Redesigning an antibody Fv against bacteriohemerythrin

Target, bacteriohemerythrin: MQQKYINWDEKFSVHVEIIDSQHKKLFESINTLLQLMEKEIIIEDLEEILDDMFDYFDYHFSSEEKLIKKHPEFEHHRQRHLEFINNVKEYNNKFLAKDPEIIAEKMFVFLSEWLQNHILREDRYSFDYLQKHNLLKDEA

Starting Fv: VH: EVQLVESGGGLVQPGGSLRLSCAASGFTFEFYPMHWVRQAPGKGLEWVAYINLYDGSISYADSVKGRFTISADTSKNTAYLQMNSLRAEDTAVYYCARGTLFVDYRILFRYWGQGTLVTVSS VL: DIQMTQSPSSLSASVGDRVTITCRASQSISNYLAWYQQKPGKAPKLLIYSASKLQSGVPSRFSGSGSGTDFTLTISSLQPEDFATYYCQQTSYLPATFGQGTKVEIK

The two are predicted to dock like this:
């Protein structure tokens, strides 16, 4: 297996503790896919991991969107979350009835790349703006 | 945190109609097929219908084909079962259930709603 | 359609007893079998999937075995909360089909 674990680094911080905590949890969850691929994959185990992770993405997007909705480009950022949902649907359709190893590998590559790029390009931009303009005071 | 809540059950005369709703929360509704499973009083479980939100595919048990219609509204995270031409043998508790992520592999129900009672009686 | 036949339809047992319920499929379903527990007025709860894999949060006293056409649910030491009706279900083909149920009652 040539995939590497994704590691948290300060460059991913958006300087909002609850969001950084959720991002770290997502890094950990995505890395669980790589751990699963170290042995023969049972499709039900893969499904359980993906179910838990997708349910956590839903929770995370809801949390994040509450905090960023005052950003002038909020709808652009929310559109990226909707594109994530559509990409997952497309991968599932494309890989129906495939080998669990193939599903796990493709999902790991997609999720690890999407999350890291989304944090660096969208989340940091949005939260830097909100902090500069003191727009995060209403979150608890 | 996955929750499914059925509503719309009640008493209806034979030949009547009823629409059931299954409100979903705590998960991305579009990722999972939704099923209806029913249980007549004192009897076992009978699968009724499913809708796959990935590709729009729909299937029905033979006992309800042509009379029941499953649908979903992703903007409301809600699945529906429209029941027409109701018969006494349709009397049951109707559960909605979240299907599996990989529908081609398994038809498995990890999450169920509480059920809603439909009584078809003169 | 695949028919699922459970045996027995009911049984009486005491707390601490070992309970065994069987399920037979009308054709081979490999290991594509689930077991559910249902208490009166409640929805079914998944216990076992893939014949022998324990669902998260289910006590280890529940176990499943079998493949092909013959399957078994075992409760190694029955607890007061285990008095319920148990259903098997083949998970391989539509329509999903369930056994008729096995009611486990207090002796």

Numbering is sequential along each chain; antibody residues are marked VH or VL, and unmarked residues belong to the target. The site was mostly helical. An acidic stretch from Glu44 to Asp55 faced CDR-H3 and CDR-L2. Beside it, a hydrophobic patch including Leu50, Phe54, Ile85 and Val88 met CDR-H1 and CDR-H3, while a polar edge of Lys89, Asn92 and Asn93 met CDR-H2.

All structures and outcomes here were computed, not measured, and real binding may differ. Each trial was compared with the template, the best design up to that point.

1. The first trial paired VH Tyr54Phe with VH Arg106Ile. The tyrosine had touched Lys89 and hydrogen-bonded to Asn92 and Asn93; the arginine had formed a salt bridge with Glu44. Predicted binding was essentially unchanged, and the template stayed. Phenylalanine still touched Lys89 and Asn92, and isoleucine lay against Glu44 and Glu47, suggesting that the lost polar bonds were replaceable.

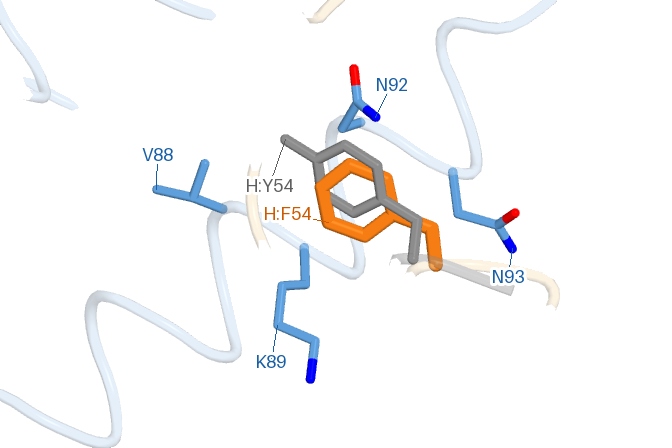
VH Tyr54Phe, with the old side chain gray, the new one orange, and target Val88, Lys89, Asn92 and Asn93 blue. Dashes in these pictures mark polar contacts in a single prediction; the discussion ignores those that don't recur across predictions.

2. In CDR-H3, VH Arg106Leu replaced the same partner of Glu44, and VH Tyr111Leu changed a residue without lasting target contact. The result was a predicted gain, and both entered the template. VH Leu106 rested on Glu44 and Glu47, VH Leu111 remained off the target, and VH Phe102 exchanged Ile43 for Phe54 and Val88. The loop may have fitted the hydrophobic patch better, though neither substitution was tested alone.

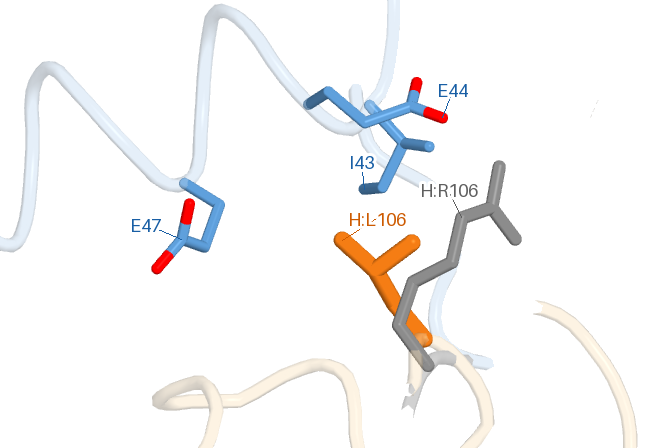
VH Arg106Leu beside Ile43, Glu44 and Glu47.

3. VH Phe31Gly was combined with VL Ser56Tyr. The phenylalanine had covered Phe54, Ile85, Val88 and Lys89, and the serine had hydrogen-bonded to Glu48. A large predicted loss followed, and the pair was dropped. The complex could not be modelled reliably; glycine may have left the patch uncovered, or tyrosine may have suited the acidic stretch poorly.

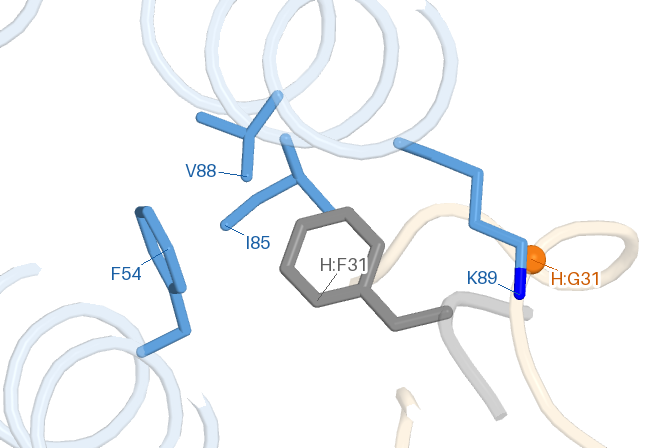
VH Phe31Gly facing Phe54, Ile85, Val88 and Lys89.

4. The same two positions, facing the hydrophobic patch and Glu48, next received VH Phe31Ile and VL Ser56Arg. This pair was expected to help and was carried forward. Isoleucine kept Phe54, Val88 and Lys89 and added a backbone hydrogen bond to Asn92, while arginine formed salt bridges with Glu48 and Asp52. Preserved hydrophobic cover and added complementary charge plausibly acted together.

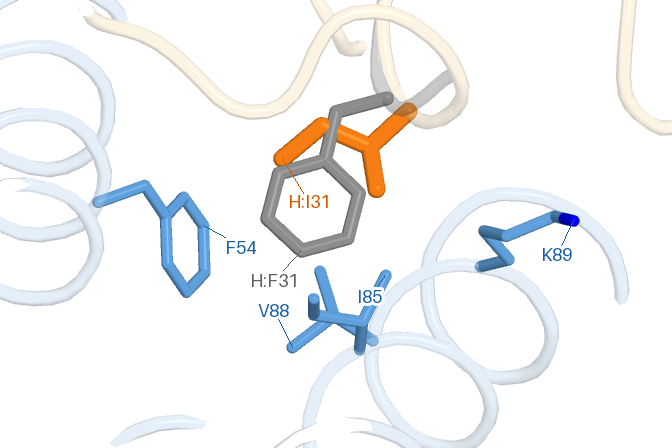
VH Phe31Ile facing Phe54, Ile85, Val88 and Lys89.

5. VH Arg110Tyr and VL Arg56Lys replaced two arginines. The first had bonded to Glu47, Glu48 and the backbone of Glu44, the second to Glu48 and Asp52. The substitutions were expected to hurt greatly and were discarded. No dependable arrangement emerged. Tyrosine cannot form salt bridges, and lysine offers fewer hydrogen bonds than arginine, so either could have been responsible.

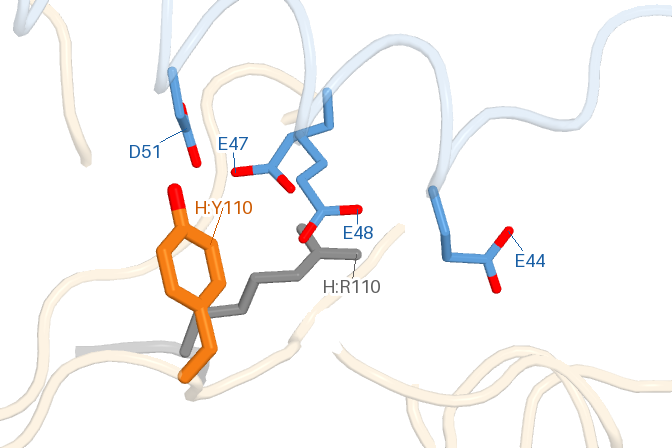
VH Arg110Tyr laid onto the template's pose, near Glu44, Glu47, Glu48 and Asp51.

6. VH Phe27Tyr altered a CDR-H1 residue with a backbone hydrogen bond to Asp58, and VH Leu106Ala one that lay on Glu44 and Glu47. The predicted loss was large, so the template stood. Tyrosine only grazed Asp55 and Asp58, alanine reached only Glu44, and VH Arg110 lost both salt bridges. Bulk at VH position 106 may help hold its neighbors in place.

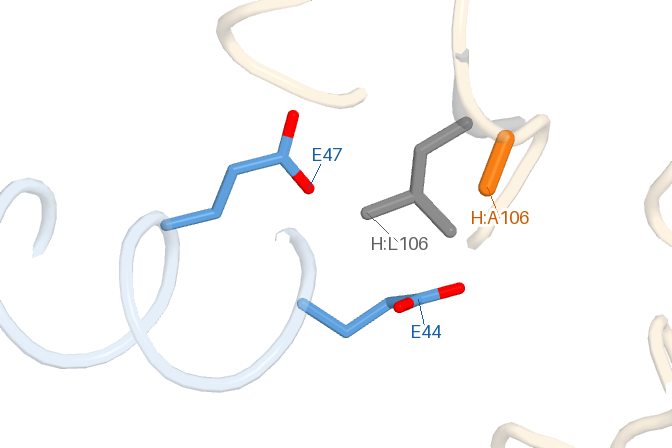
VH Leu106Ala beside Glu44 and Glu47.

7. VH Thr28Ser came with VL Ser50Asn. The threonine had touched Ile85, and the serine had only brushed Ile42 and Glu44. The prediction was about level, and neither was kept. VH Ser28 traded Ile85 for a hydrogen bond to Asp58, and VL Asn50 settled against Ile42 and Glu44. These small exchanges may have cancelled.

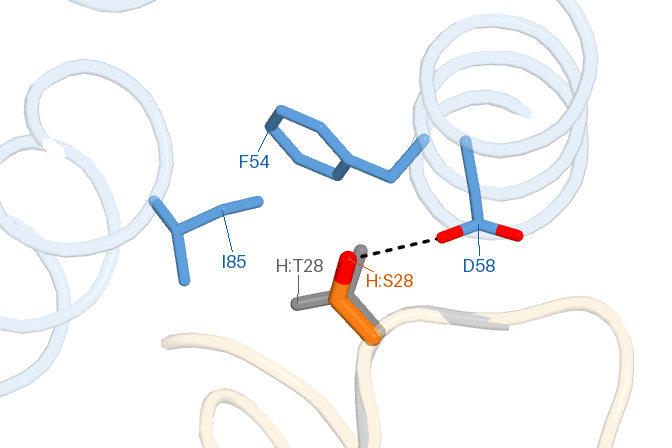
VH Thr28Ser with Phe54, Asp58 and Ile85.

8. VH Thr28Arg changed the neighbor of Ile85, and VH Arg110Lys the partner of Glu44, Glu47 and Glu48. Together they gave a large predicted loss and were set aside. The Fv could not be placed with confidence. Arginine may have crowded a largely hydrophobic spot, or lysine may have been unable to span several acidic residues.

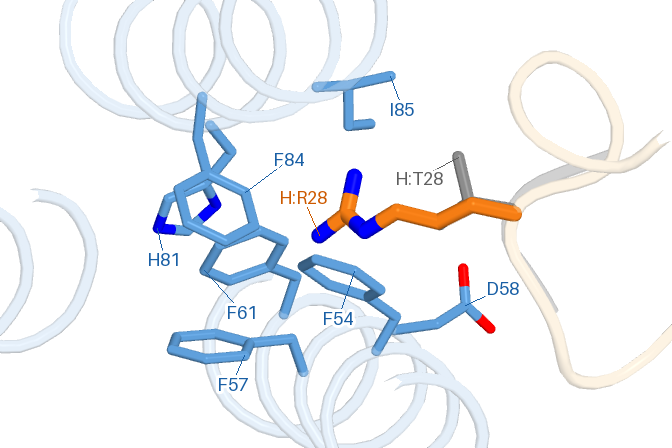
VH Thr28Arg laid onto the template's pose, near Phe54, Asp58, Phe61 and Ile85.

9. VH Tyr54Gln and VH Tyr105Asp replaced two rings, the first lying on Lys89 and Asn93, the second on Ile43 and Lys98 with a hydrogen bond to the latter's backbone. Expected to hurt severely, the pair was not retained. No trustworthy complex was available to show why, but aspartate probably lacked the reach and surface of VH Tyr105.

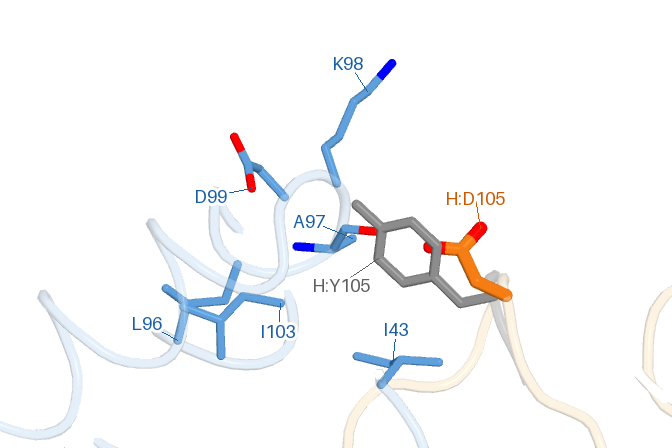
VH Tyr105Asp laid onto the template's pose, near Ile43, Lys98, Asp99 and Ile103.

10. VH Phe27Leu was tried with the framework substitution VL Tyr49Asn. The phenylalanine had made a backbone bond to Asp58; the tyrosine had covered Glu44 and hydrogen-bonded to Asp45. A large predicted loss left the template unchanged. Leucine kept the bond and added Phe61 and Ile85, but asparagine scarcely reached Glu44, and VH Thr28 and VH Glu30 left Ile85. The lost contacts apparently outweighed the new ones.

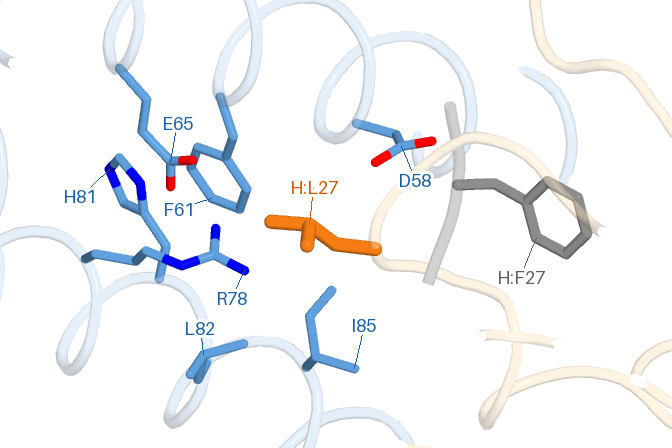
VH Phe27Leu near Asp58, Phe61 and Ile85, with the old binder laid onto the new pose.

11. VH Thr28Leu and VH Tyr54Asp changed the threonine on Ile85 and the tyrosine on Lys89 and Asn93. They brought a predicted gain, and this design became the template. Leucine spanned Phe54, Asp58 and Ile85. Aspartate touched Lys89, hydrogen-bonded to Asn92 and made a backbone bond to Asn93. Each seemed to match its surroundings, one largely hydrophobic and the other polar, but their contributions could not be separated.

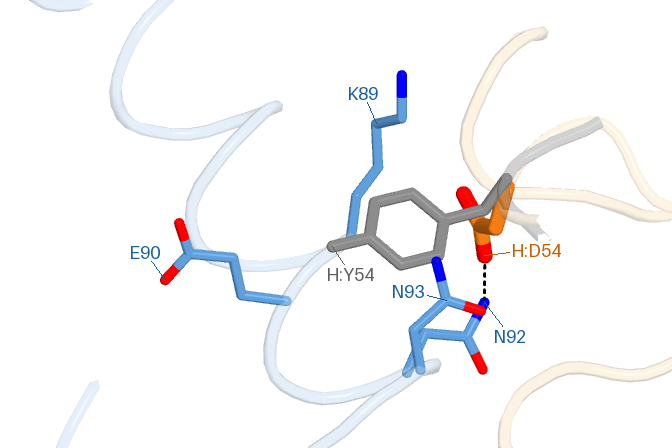
VH Tyr54Asp beside Lys89, Glu90, Asn92 and Asn93.

12. VH Thr100Arg, at a residue just grazing Glu47, was paired with VL Ser52Asn, at one with no consistent contact. The pair was expected to hurt greatly and was dropped. The modelled placement was uncertain, leaving the cause unclear; despite its complementary charge, arginine may have been too large for this part of CDR-H3.

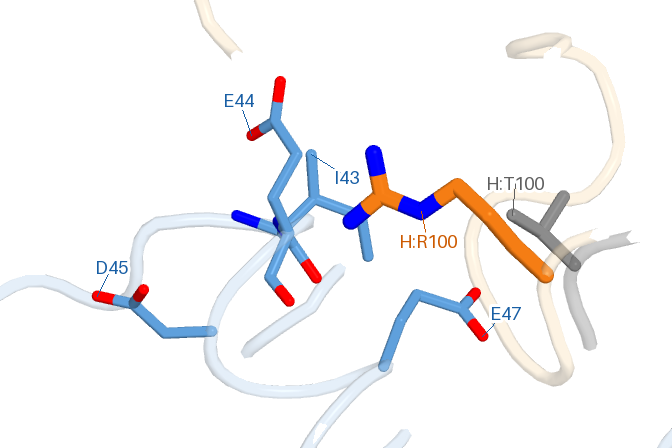
VH Thr100Arg laid onto the template's pose, near Ile43, Glu44, Asp45 and Glu47.

13. VH Thr100Arg, beside Glu47, was next joined by VH Asp104Gly, at a residue that had formed a salt bridge with Lys98. The outcome was a large predicted loss, and neither was adopted. Again no reliable complex emerged. Glycine removed a charge and may have loosened the loop, adding to any strain from arginine.

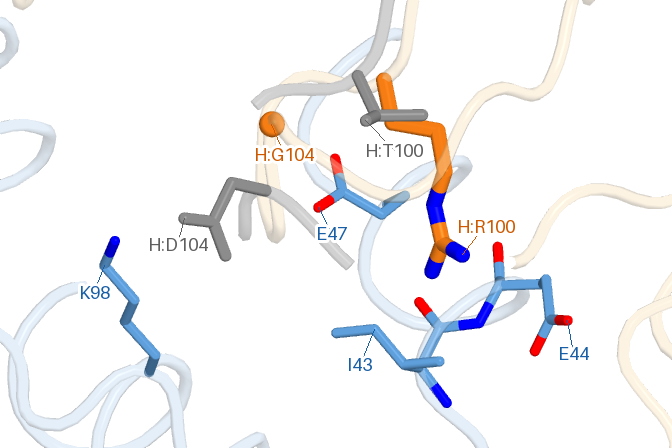
VH Thr100Arg and VH Asp104Gly laid onto the template's pose, near Ile43, Glu44, Glu47 and Lys98.

14. VH Thr100Arg was then combined with the reversion VH Leu111Tyr. The threonine had skimmed Glu47, and the leucine had made no lasting contact. The template stayed, as the predicted loss was large. Arginine formed a salt bridge with Asp51 and tyrosine a hydrogen bond with Asp55, but the Fv sat differently. Losses with three different partners suggested that VH Arg100 did not fit the template's arrangement.

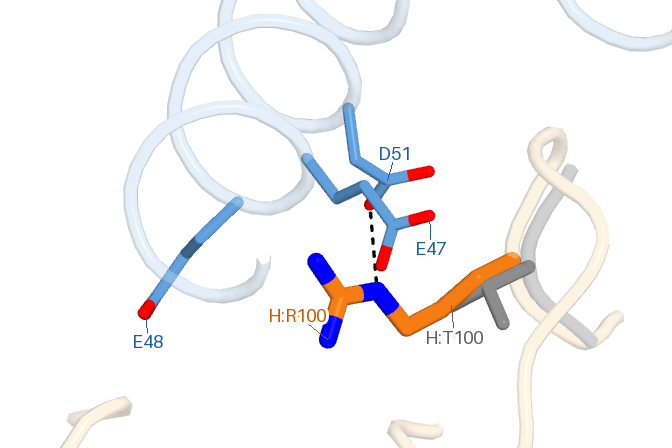
VH Thr100Arg near Glu47, Glu48 and Asp51, with the old binder laid onto the new pose.

15. VH Asp55Gly changed a CDR-H2 residue in faint contact with Asn93, and VL Tyr49Asn the ring on Glu44 and Asp45. These were expected to hurt and were not kept. Glycine still brushed Asn93, asparagine lost Asp45, and VH Arg110 moved its salt bridge from Glu48 to Asp51. As in trial 10, VH Leu108 left Glu44, suggesting that the tyrosine helped organize this region.

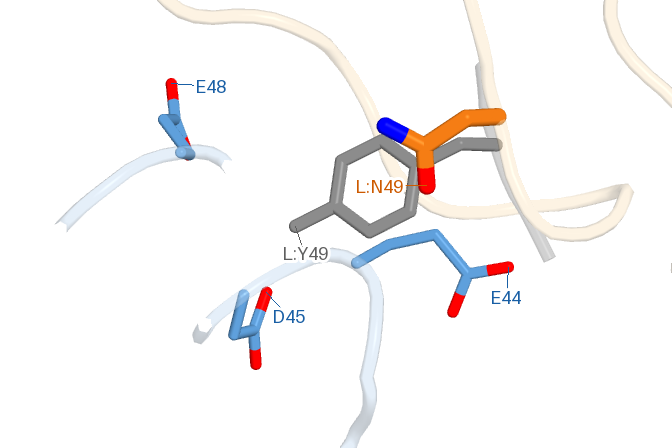
VL Tyr49Asn beside Glu44, Asp45 and Glu48.

16. VH Asp55Thr, near Asn93, accompanied VH Arg98Glu, at an arginine that had formed salt bridges with target Asp51 and Asp55. A large predicted loss ruled the pair out. Although the complex was too uncertain to read, repulsion between glutamate and the two target aspartates was a likely cause.

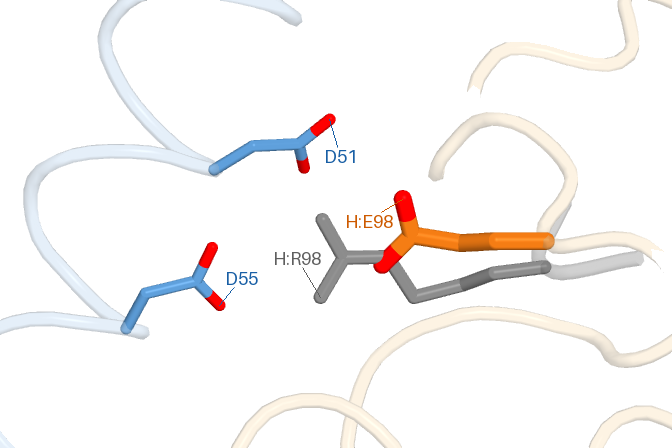
VH Arg98Glu laid onto the template's pose, facing target Asp51 and Asp55.

17. VH Leu28Val was paired with VL Arg56Tyr. The leucine had touched Phe54, Asp58 and Ile85, and the arginine had bridged Glu48 and Asp52. The combination was expected to hurt severely and was discarded. No convincing placement was found. Tyrosine could not supply the salt bridges, and the shorter valine may have covered less of the patch.

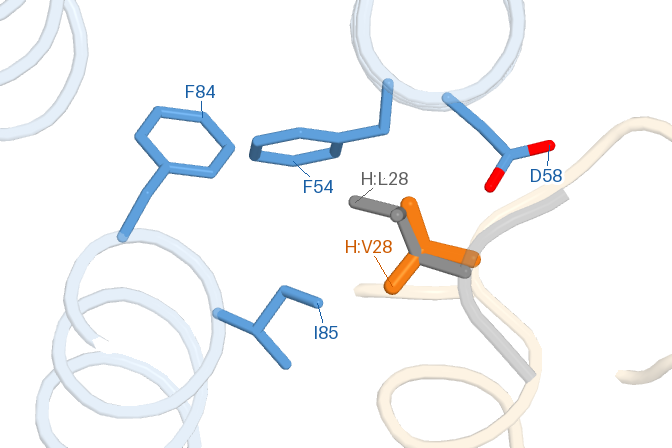
VH Leu28Val laid onto the template's pose, near Phe54, Asp58, Phe84 and Ile85.

The best design was that of trial 11, a large predicted gain over the start with a confidently modelled interface. It carried VH Thr28Leu, VH Phe31Ile, VH Tyr54Asp, VH Arg106Leu, VH Tyr111Leu and VL Ser56Arg.

Final Fv: VH: EVQLVESGGGLVQPGGSLRLSCAASGFLFEIYPMHWVRQAPGKGLEWVAYINLDDGSISYADSVKGRFTISADTSKNTAYLQMNSLRAEDTAVYYCARGTLFVDYLILFRLWGQGTLVTVSS VL: DIQMTQSPSSLSASVGDRVTITCRASQSISNYLAWYQQKPGKAPKLLIYSASKLQRGVPSRFSGSGSGTDFTLTISSLQPEDFATYYCQQTSYLPATFGQGTKVEIK

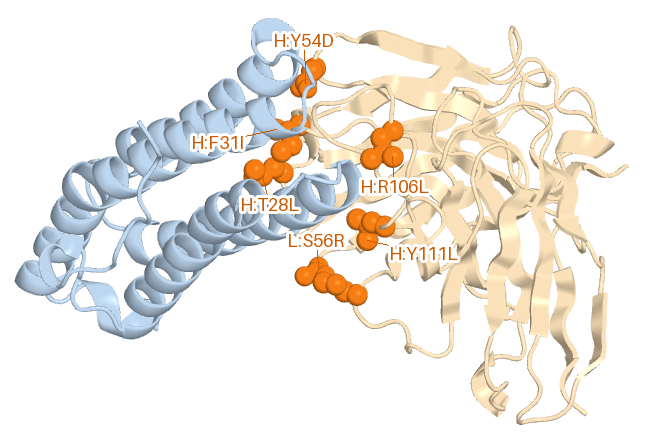
The final complex, with the target pale blue, the binder pale orange and side chains that differ from the start as orange spheres.

Because substitutions came in pairs, preferences at single positions remain inferences. Along the acidic stretch, the predictions favored arginines that each reached several residues: VH Arg98 for Asp51 and Asp55, VH Arg110 for Glu48 and the Glu44 backbone, and VL Arg56 for Glu48 and Asp52. Around the Glu44 side chain, they favored uncharged bulk from VH Leu106 and VL Tyr49.

Over the hydrophobic patch around Phe54, they favored substantial nonpolar side chains, supplied by VH Leu28, VH Ile31, VH Leu101 and VH Phe102. At the edges, the preferred design set VH Asp54 against Asn92 and Asn93, and VH Asp104 and VH Tyr105 against Lys98.

The predictions argued against replacing the three arginines, even with lysine where that was tried, and against very small residues at VH positions 31 and 106. They also disfavored asparagine at VL position 49, tyrosine at VL position 56 and arginine at VH position 100, where a complementary charge appeared not to make up for a poor fit.